Editing a minibinder against L-2,4-diaminobutyric acid acetyltransferase

The target was L-2,4-diaminobutyric acid acetyltransferase from Gammaproteobacteria.

Target sequence: MQCSHFASTSVIAIDDDKTLGFISGYVIPDRQDTLFIWQVAVDERARGQGLAKRMLKDIVTRQECAQVTHLETTITADNKASWTLFESFAKDFSAPLAKSEMFSKDTHFAGLHDTEFLVRIGPFSS

Starting binder: SNLFKFQFKNLSPEEQKEVKKLLKEFIEKGDKGELTLKDLVKYIKKAKKIAEKYKFSSKTVKNIISFLKNILRYYKHGGNMKELARAFFQ

Co-folded model of the target and the binder:
């Protein structure tokens, strides 16, 4: 199953013409050892079944990701599902997980005060 | 199906058209020239005006802002802006 530009590093899960979830990501053009995860979405009725982690593992094990040793994404502090997903992924791949707080300029200029972290997982072998 | 429609499926067709226009304009700015943090702030303000007009939920506003932030991040990562548009709006 493929989307246009992100097809090799994205996945969509479909059941009976209904989208159960998707992950979109890309290998960073300027830093090709790193896969950036743009978005993870799982339909409410498909949650609690490990779908997001299976989709993420599907992406990182593709031939197009053979050179990928790190994964990056951004997660807000209160997004428990995303923290669980990426922490579980790091554990499954025996990879360290590091986090750093995002630029306060973004939150200041936007008037939003949600704490957001850049999460980097790696090195790992895929 | 395109990823934009899935992410914003709970919006009316008119609302989706307005959000899509905003996101496509931001992408096009990066394709034709430079895209900066100042541009991001400008487009977040535009998103909030659309959100006020249509009374979007805070979740919808956060999703639009997240999309804008990701567009700028993709640009700064050296991404091809035409490919991004195809991925989300085709």
């Amino acid at each position: 199953m493929q989307c246009s530009h992100f097809a090799s590093t994205s996945v969509i899960a479909i059941d009976d013409d209904k989208t159960l979830g998707f992950i979109s990501g890309y290998v960073i053009p300027d830093r090709q050892d790193t896969l950036f995860i743009w978005q993870v979405a799982v339909d409410e009725r498909a949650r609690g079944q490990g779908l997001a982690k299976r989709m993420l593992k599907d992406i990182v094990t593709r031939q197009e990701c053979a050179q990928v040793t790190h994964l990056e994404t951004t997660i807000t502090a209160d997004n428990k599902a995303s923290w669980t997903l990426f922490e579980s992924f790091a554990k499954d791949f025996s990879a360290p997980l590091a986090k750093s707080e995002m630029f306060s300029k973004d939150t200041h200029f936007a008037g939003l005060h949600d704490t957001e972290f850049l999460v980097r997982i790696g090195p790992f072998s895929s | 199906s395109n990823l934009f429609k899935f992410q914003f499926k709970n919006l009316s067709p008119e609302e989706q058209k307005e959000v899509k226009k905003l996101l496509k304009e931001f992408i096009e700015k990066g394709d034709k020239g430079e895209l900066t943090l100042k541009d991001l702030v400008k487009y977040i303000k535009k998103a909030k005006k659309i959100a006020e007009k249509y009374k979007f939920s805070s979740k919808t506003v956060k999703n639009i802002i997240s999309f804008l932030k990701n567009i700028l991040r993709y640009y700064k990562h050296g991404g091809n802006m035409k490919e991004l548009a195809r991925a989300f709006f085709q």

Every structure and binding effect described here was predicted by computer, not measured.

The first mutant combined L40K and Y74L. Binder L40 had no steady contact, while Y74 lay against target F6, Y26 and W38. Applied to the starting design, the pair was predicted to disfavor binding heavily and was dropped. K40 gained a salt bridge to target D106 and L74 kept the same neighbors, but binder H77 lost its backbone hydrogen bond to target D30. Leucine may have filled this aromatic patch less well than tyrosine.

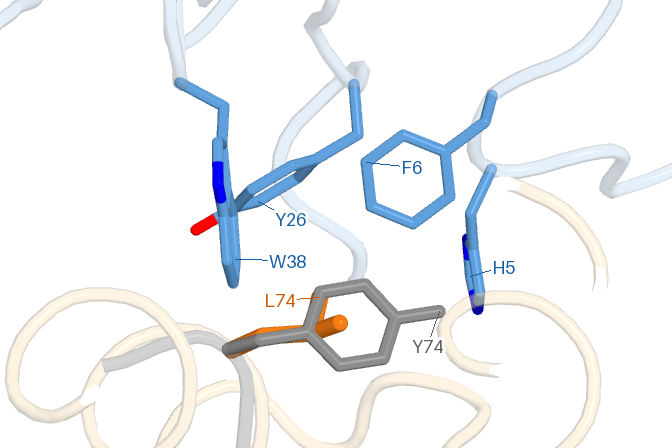
Y74L beside target F6, Y26 and W38, with the old side chain gray, the new one orange and target residues blue. The close-ups each come from a single predicted structure, whose polar contacts are dashed; the text counts only contacts that most of the models share.

Next came L3M and I65N, where L3 touched target F22 and I65 touched target L112. Honestly, this mutant looked like a wash in the prediction, so the working design stayed put. M3 kept the F22 contact, while N65 only grazed L112, suggesting that hydrophobic packing at 65 mattered little.

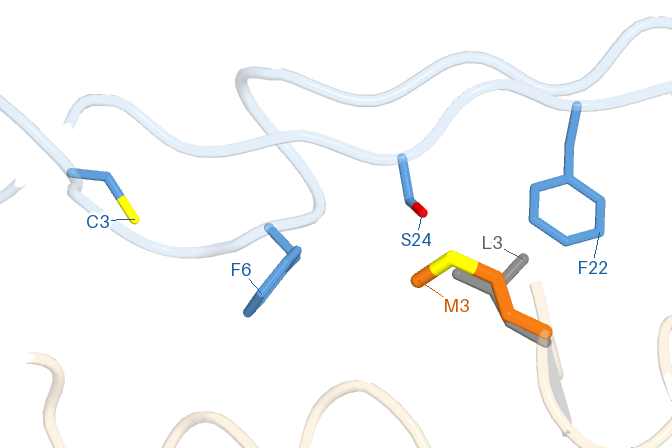
L3M near target F6, F22 and S24.

I65L was paired with N70D. I65 rested on target L112, and N70 lay against target W38, hydrogen bonding to its backbone. When these edits were introduced, predicted binding declined. L65 still met L112, and D70 still hydrogen bonded to W38, though the backbone bond was gone. Aspartate lacks asparagine's amide donor and brings a charge, making N70D the likelier culprit.

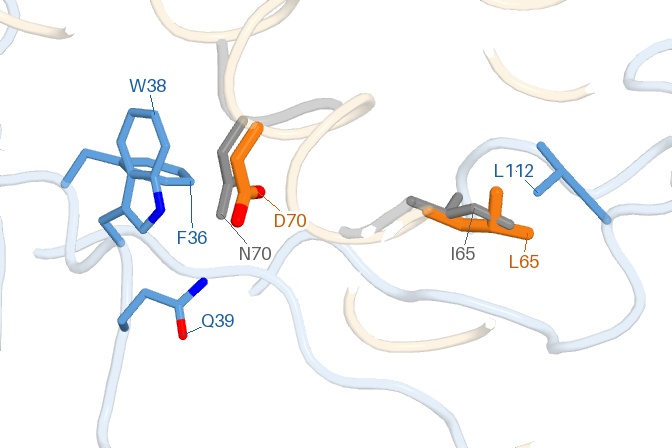
N70D and I65L with target W38, Q39 and L112.

A51G and E83D changed an alanine with no regular target partner and a glutamate that hydrogen bonded to target H5. Applied to the working design, they were computed to be binding-neutral. G51 stayed out of contact, and the shorter D83 only brushed target C3 and H5. That hydrogen bond seemed dispensable.

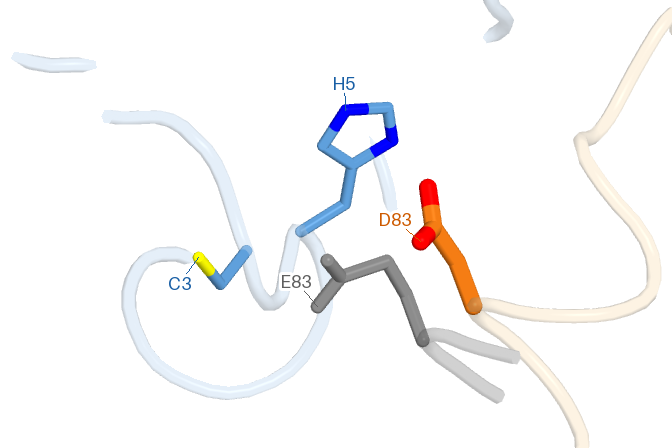
E83D near target C3 and H5.

L37F came with F67I. L37 hardly reached target D106, whereas F67 sat against target W38. The mutant looked like a step backward for predicted binding. F37 settled against D106, but I67 only skimmed W38 and Q39. Binder Y74 also lost W38, F88 lost target F6, and H77 lost its bond to target D30. A shorter, branched side chain at 67 may have loosened the surrounding aromatic cluster.

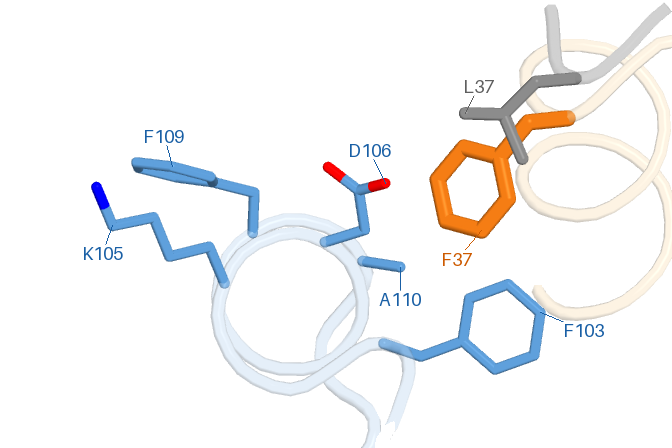
L37F near target D106, F109 and A110.

In V41I with F88W, the valine had no lasting contact and the phenylalanine touched target F6 and W38. With both introduced, modelled binding fell. I41 reached target D106 and A110, but W88 kept only W38, and binder F67 came away from that residue. The larger ring may have crowded its neighbors.

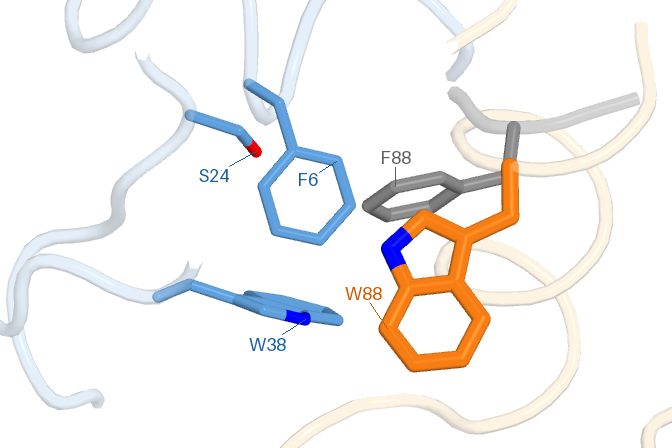
F88W beside target F6, S24 and W38.

L37F returned with K76R, at positions that only grazed target D106 and D30, respectively. Applied to the working design, the pair was predicted to be neutral. F37 now leaned on target F109, and R76 stayed marginal. Since L37F was tolerated here, F67I became the stronger suspect for the earlier decline.

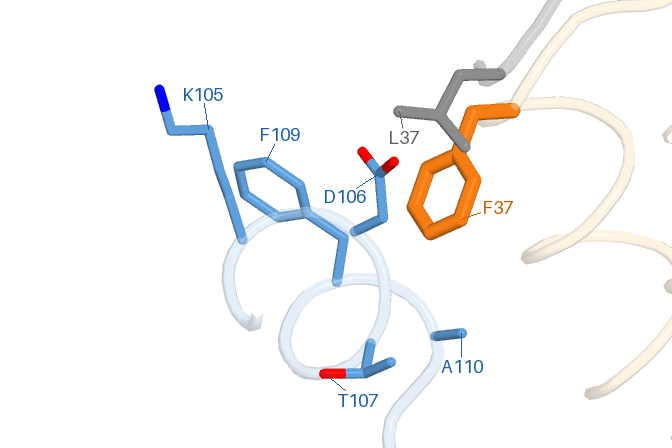
L37F near target D106, T107 and F109.

I65D and E83N revisited the contacts with target L112 and H5. Honestly, the predicted result was another wash. D65 remained against L112, while N83 gave up H5 and just brushed target Q2. Both positions had now accepted different polar replacements, so neither original contact looked essential.

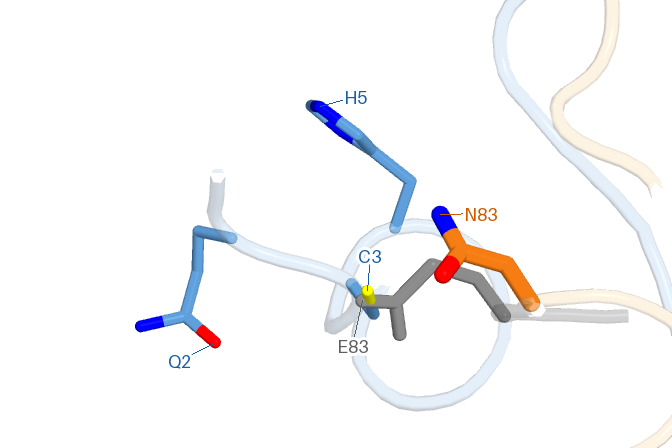
E83N near target Q2, C3 and H5.

Q7S was combined with F88L. Q7 hydrogen bonded to target Q39, and F88 touched target F6 and W38. When the edits went in, predicted binding held steady, and neither was kept. Serine preserved the hydrogen bond and L88 retained only W38. Binder F67 and Y74 lost W38 while L3 gained it, a rearrangement that may have compensated.

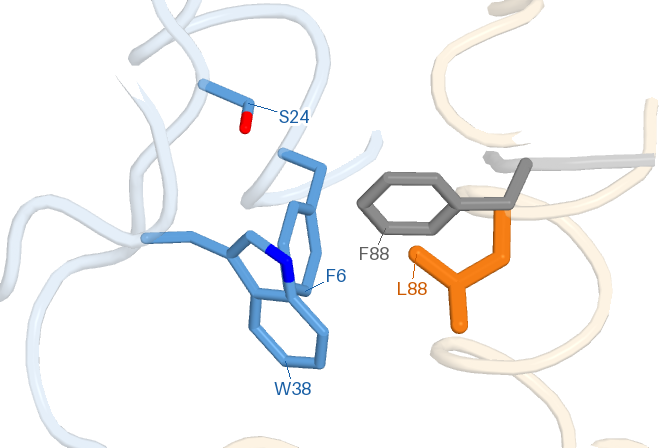
F88L beside target F6, S24 and W38.

L84F and R86F replaced a leucine nestled against target F6 and W38 and an arginine with no consistent contact. Applied to the working design, they disfavored binding in the model. F84 kept both partners, and F86 hardly met target H5. The contacts did not explain the decline, though a rigid ring may fit poorly in leucine's space.

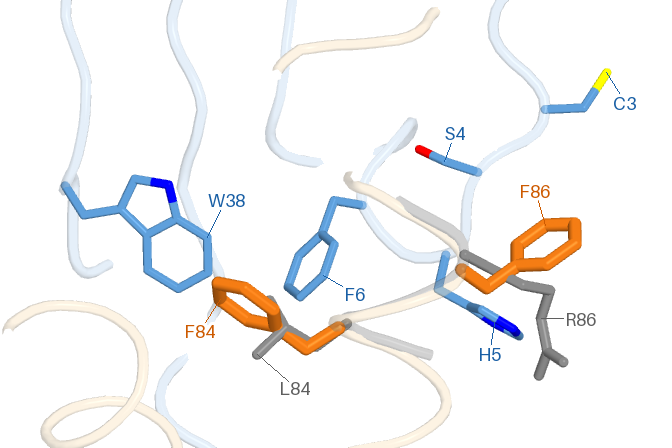
L84F and R86F near target H5, F6 and W38.

L40H and F67S altered a leucine without a steady partner and the phenylalanine on target W38. This mutant looked like a predicted step backward. Neither new residue held on to the target, and binder F88 lost target F6. Serine was probably too small to cover W38.

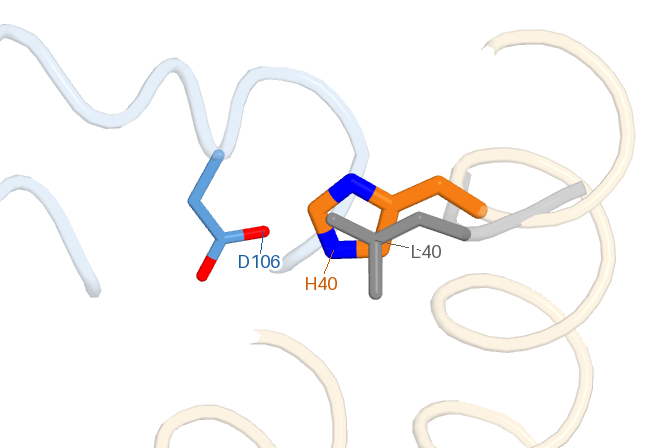
L40H near target D106.

F6Y was tried with V41K. Binder F6 touched target T19, F22 and A41, while V41 had no stable contact. When these were introduced, predicted binding improved, and the mutant became the working design. Y6 kept T19 and F22, K41 grazed target F109, and binder L3 left F22. The added polar groups may suit partly exposed sites, but the contacts offered no clear explanation, and neither edit could be credited alone.

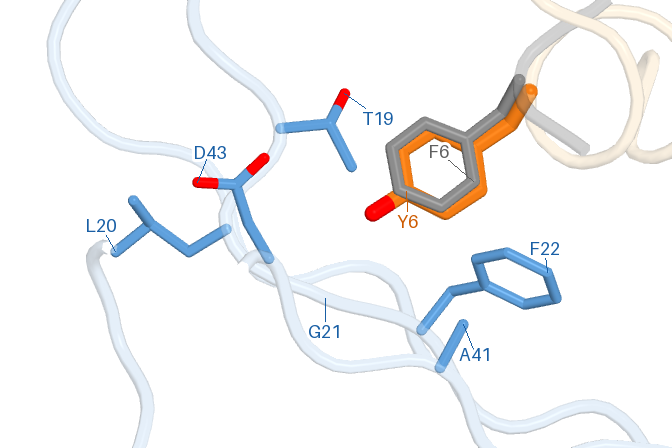
F6Y near target T19, F22, A41 and D43.

Y6K and K48L followed. Binder Y6 lay on target T19 and F22, and K48 now touched target L112. Applied to the new working design, the pair was computed to be neutral and was set aside. K6 met target I12 and F22, and L48 rested on target A110. Lysine's long hydrocarbon stem may have stood in for the ring.

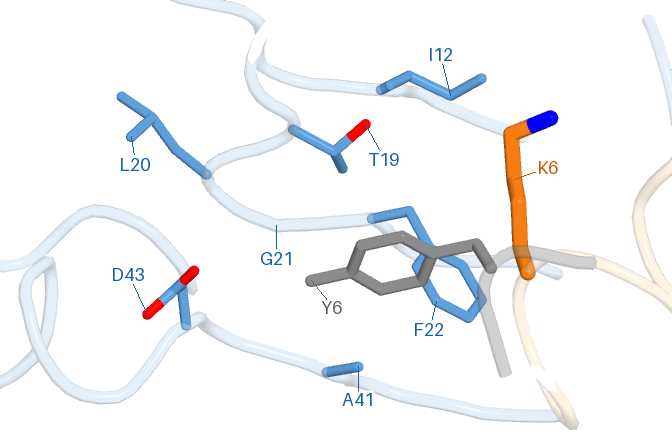
Y6K near target I12, T19 and F22.

F67W and R73F changed residues resting on target W38 and F36, respectively. Honestly, the mutant looked like a step backward in the prediction. F73 spread across target I28, F36, M102, F103 and L118, but W67 traded W38 for Q39, and binder Q7 lost its hydrogen bond to Q39. The extra hydrophobic contact apparently could not offset that disruption.

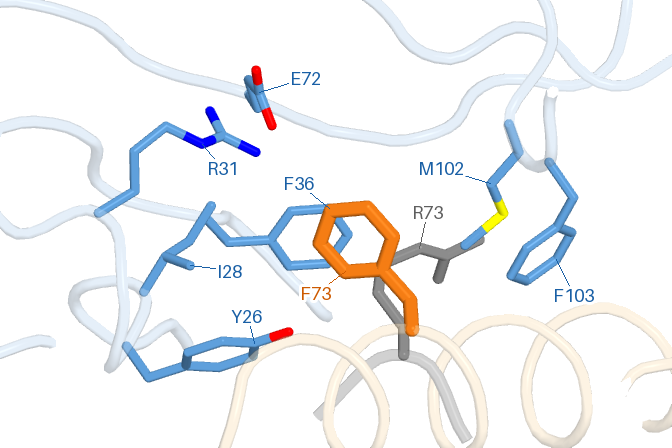
R73F among target I28, F36, M102 and F103.

K9R and R73G targeted a lysine salt-bridged to target D43 and the arginine on target F36. With both in place, predicted binding declined. R9 lost the bridge despite keeping the charge, and G73 lost F36, barely reaching target Y26. Either loss could have mattered, and glycine also tends to destabilize helices.

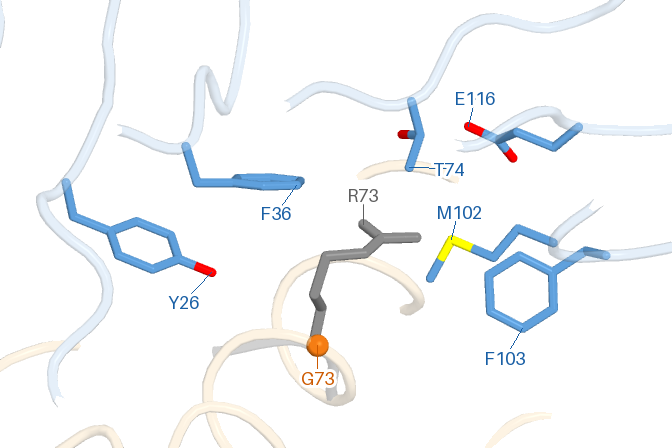
R73G near target Y26 and F36.

L84S and F88Y changed residues that both pressed on target F6 and W38. Applied to the working design, they strongly disfavored predicted binding. Y88 kept those contacts and added a hydrogen bond to target S24, but S84 lost W38 and barely reached F6. Binder K62 also lost its salt bridge to target D114. Serine likely left a gap in the hydrophobic patch, though burying tyrosine's hydroxyl may have cost something too.

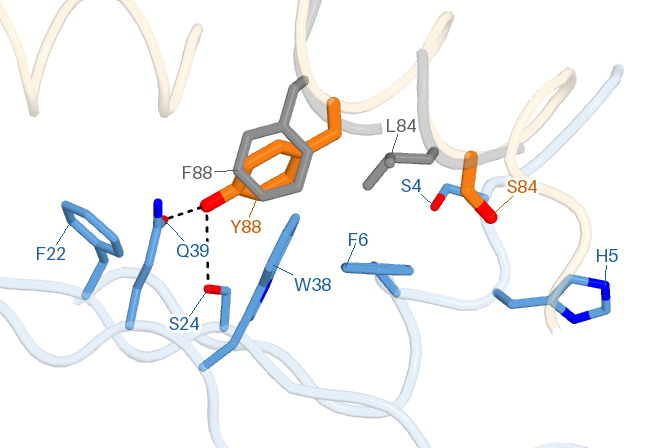
F88Y and L84S beside target F6, S24 and W38.

F67Y came with K69R. F67 lay on target W38, and K69 formed a salt bridge with target E116. In the model, this mutant looked like a step backward. R69 kept the bridge, while Y67 left W38 to hydrogen bond with target Q39. As with tryptophan, the larger aromatic seemed unable to keep phenylalanine's place.

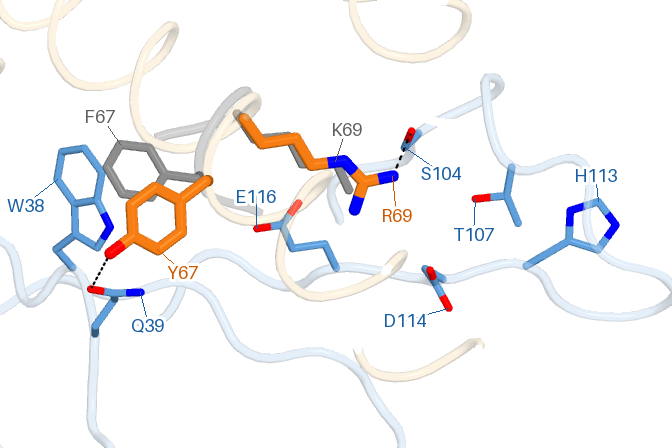
K69R and F67Y with target W38, Q39 and E116.

Q7S and K48L were then tried together. Q7 hydrogen bonded to target Q39, and K48 touched target L112. When they were introduced, predicted binding improved, and both joined the working design. S7 kept the hydrogen bond, and L48 only brushed target F109 and A110. Meanwhile, binder L3 shifted from target I12 to target F6, K45 reached F109, and K62 reached L112. Both edits had appeared in neutral mutants, so the gain may reflect a subtle resettling that depended on the combination.

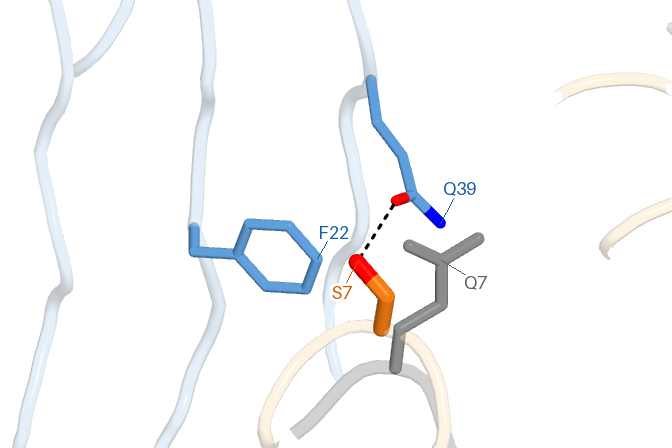
Q7S near target F22 and Q39.

S1L and F67Q replaced a terminal serine with no steady contact and the phenylalanine on target W38. Applied to the working design, they were predicted to be binding-neutral and were not kept. L1 reached target F6 and A7, Q67 hydrogen bonded to W38 and Q39, and binder Y74 regained W38. Unlike the other replacements at 67, glutamine stayed engaged with W38, which may explain the tolerance, although L1 could have masked a loss.

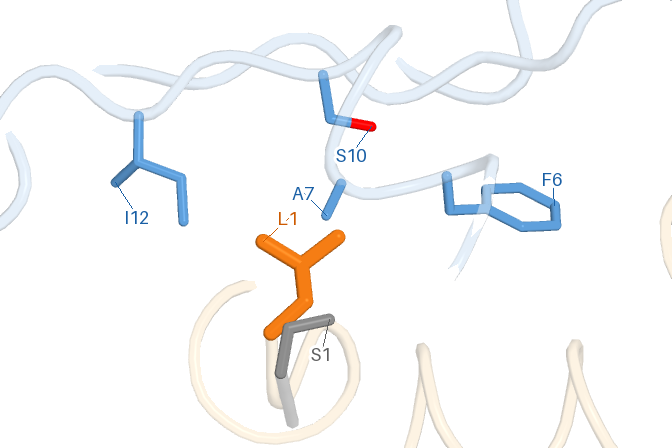
S1L near target F6, A7 and I12.

The best design overall carried F6Y, Q7S, V41K and K48L. It had a confidently modelled interface and was predicted to bind better than the starting design.

Final binder: SNLFKYSFKNLSPEEQKEVKKLLKEFIEKGDKGELTLKDLKKYIKKALKIAEKYKFSSKTVKNIISFLKNILRYYKHGGNMKELARAFFQ

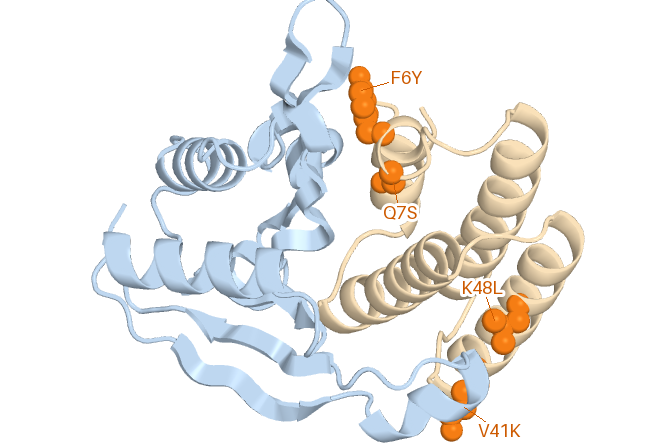
The final complex, with the target pale blue, the binder pale orange and side chains that differ from the start as orange spheres.

For this target, the predictions favor a close fit around its aromatic residues F6, Y26, F36 and W38. The binder's fourth and fifth helices supplied it through F67, N70, I71, R73, Y74, H77, L84, A87 and F88. Because edits came in pairs, individual preferences remain inferences. They point to a neutral amide at 70, tyrosine at 74, leucine at 84, phenylalanine or leucine at 88, and a side chain at 67 that stays engaged with target W38. Arginine at 73 looks worth keeping, and H77, which hydrogen bonded to target Y26 and D30, was never edited.

Around that core, the favored design placed tyrosine at 6 against target F22, serine at 7 beside target Q39, and lysines at 9, 62 and 69 opposite target D43, D114 and E116. Binder positions 65 and 83 accepted polar swaps. The predictions argue against larger aromatics at 67, 84 or 88, against stripping 67, 73 or 84 down to a tiny side chain, and against chasing new peripheral contacts at the expense of the packing around target F6 and W38.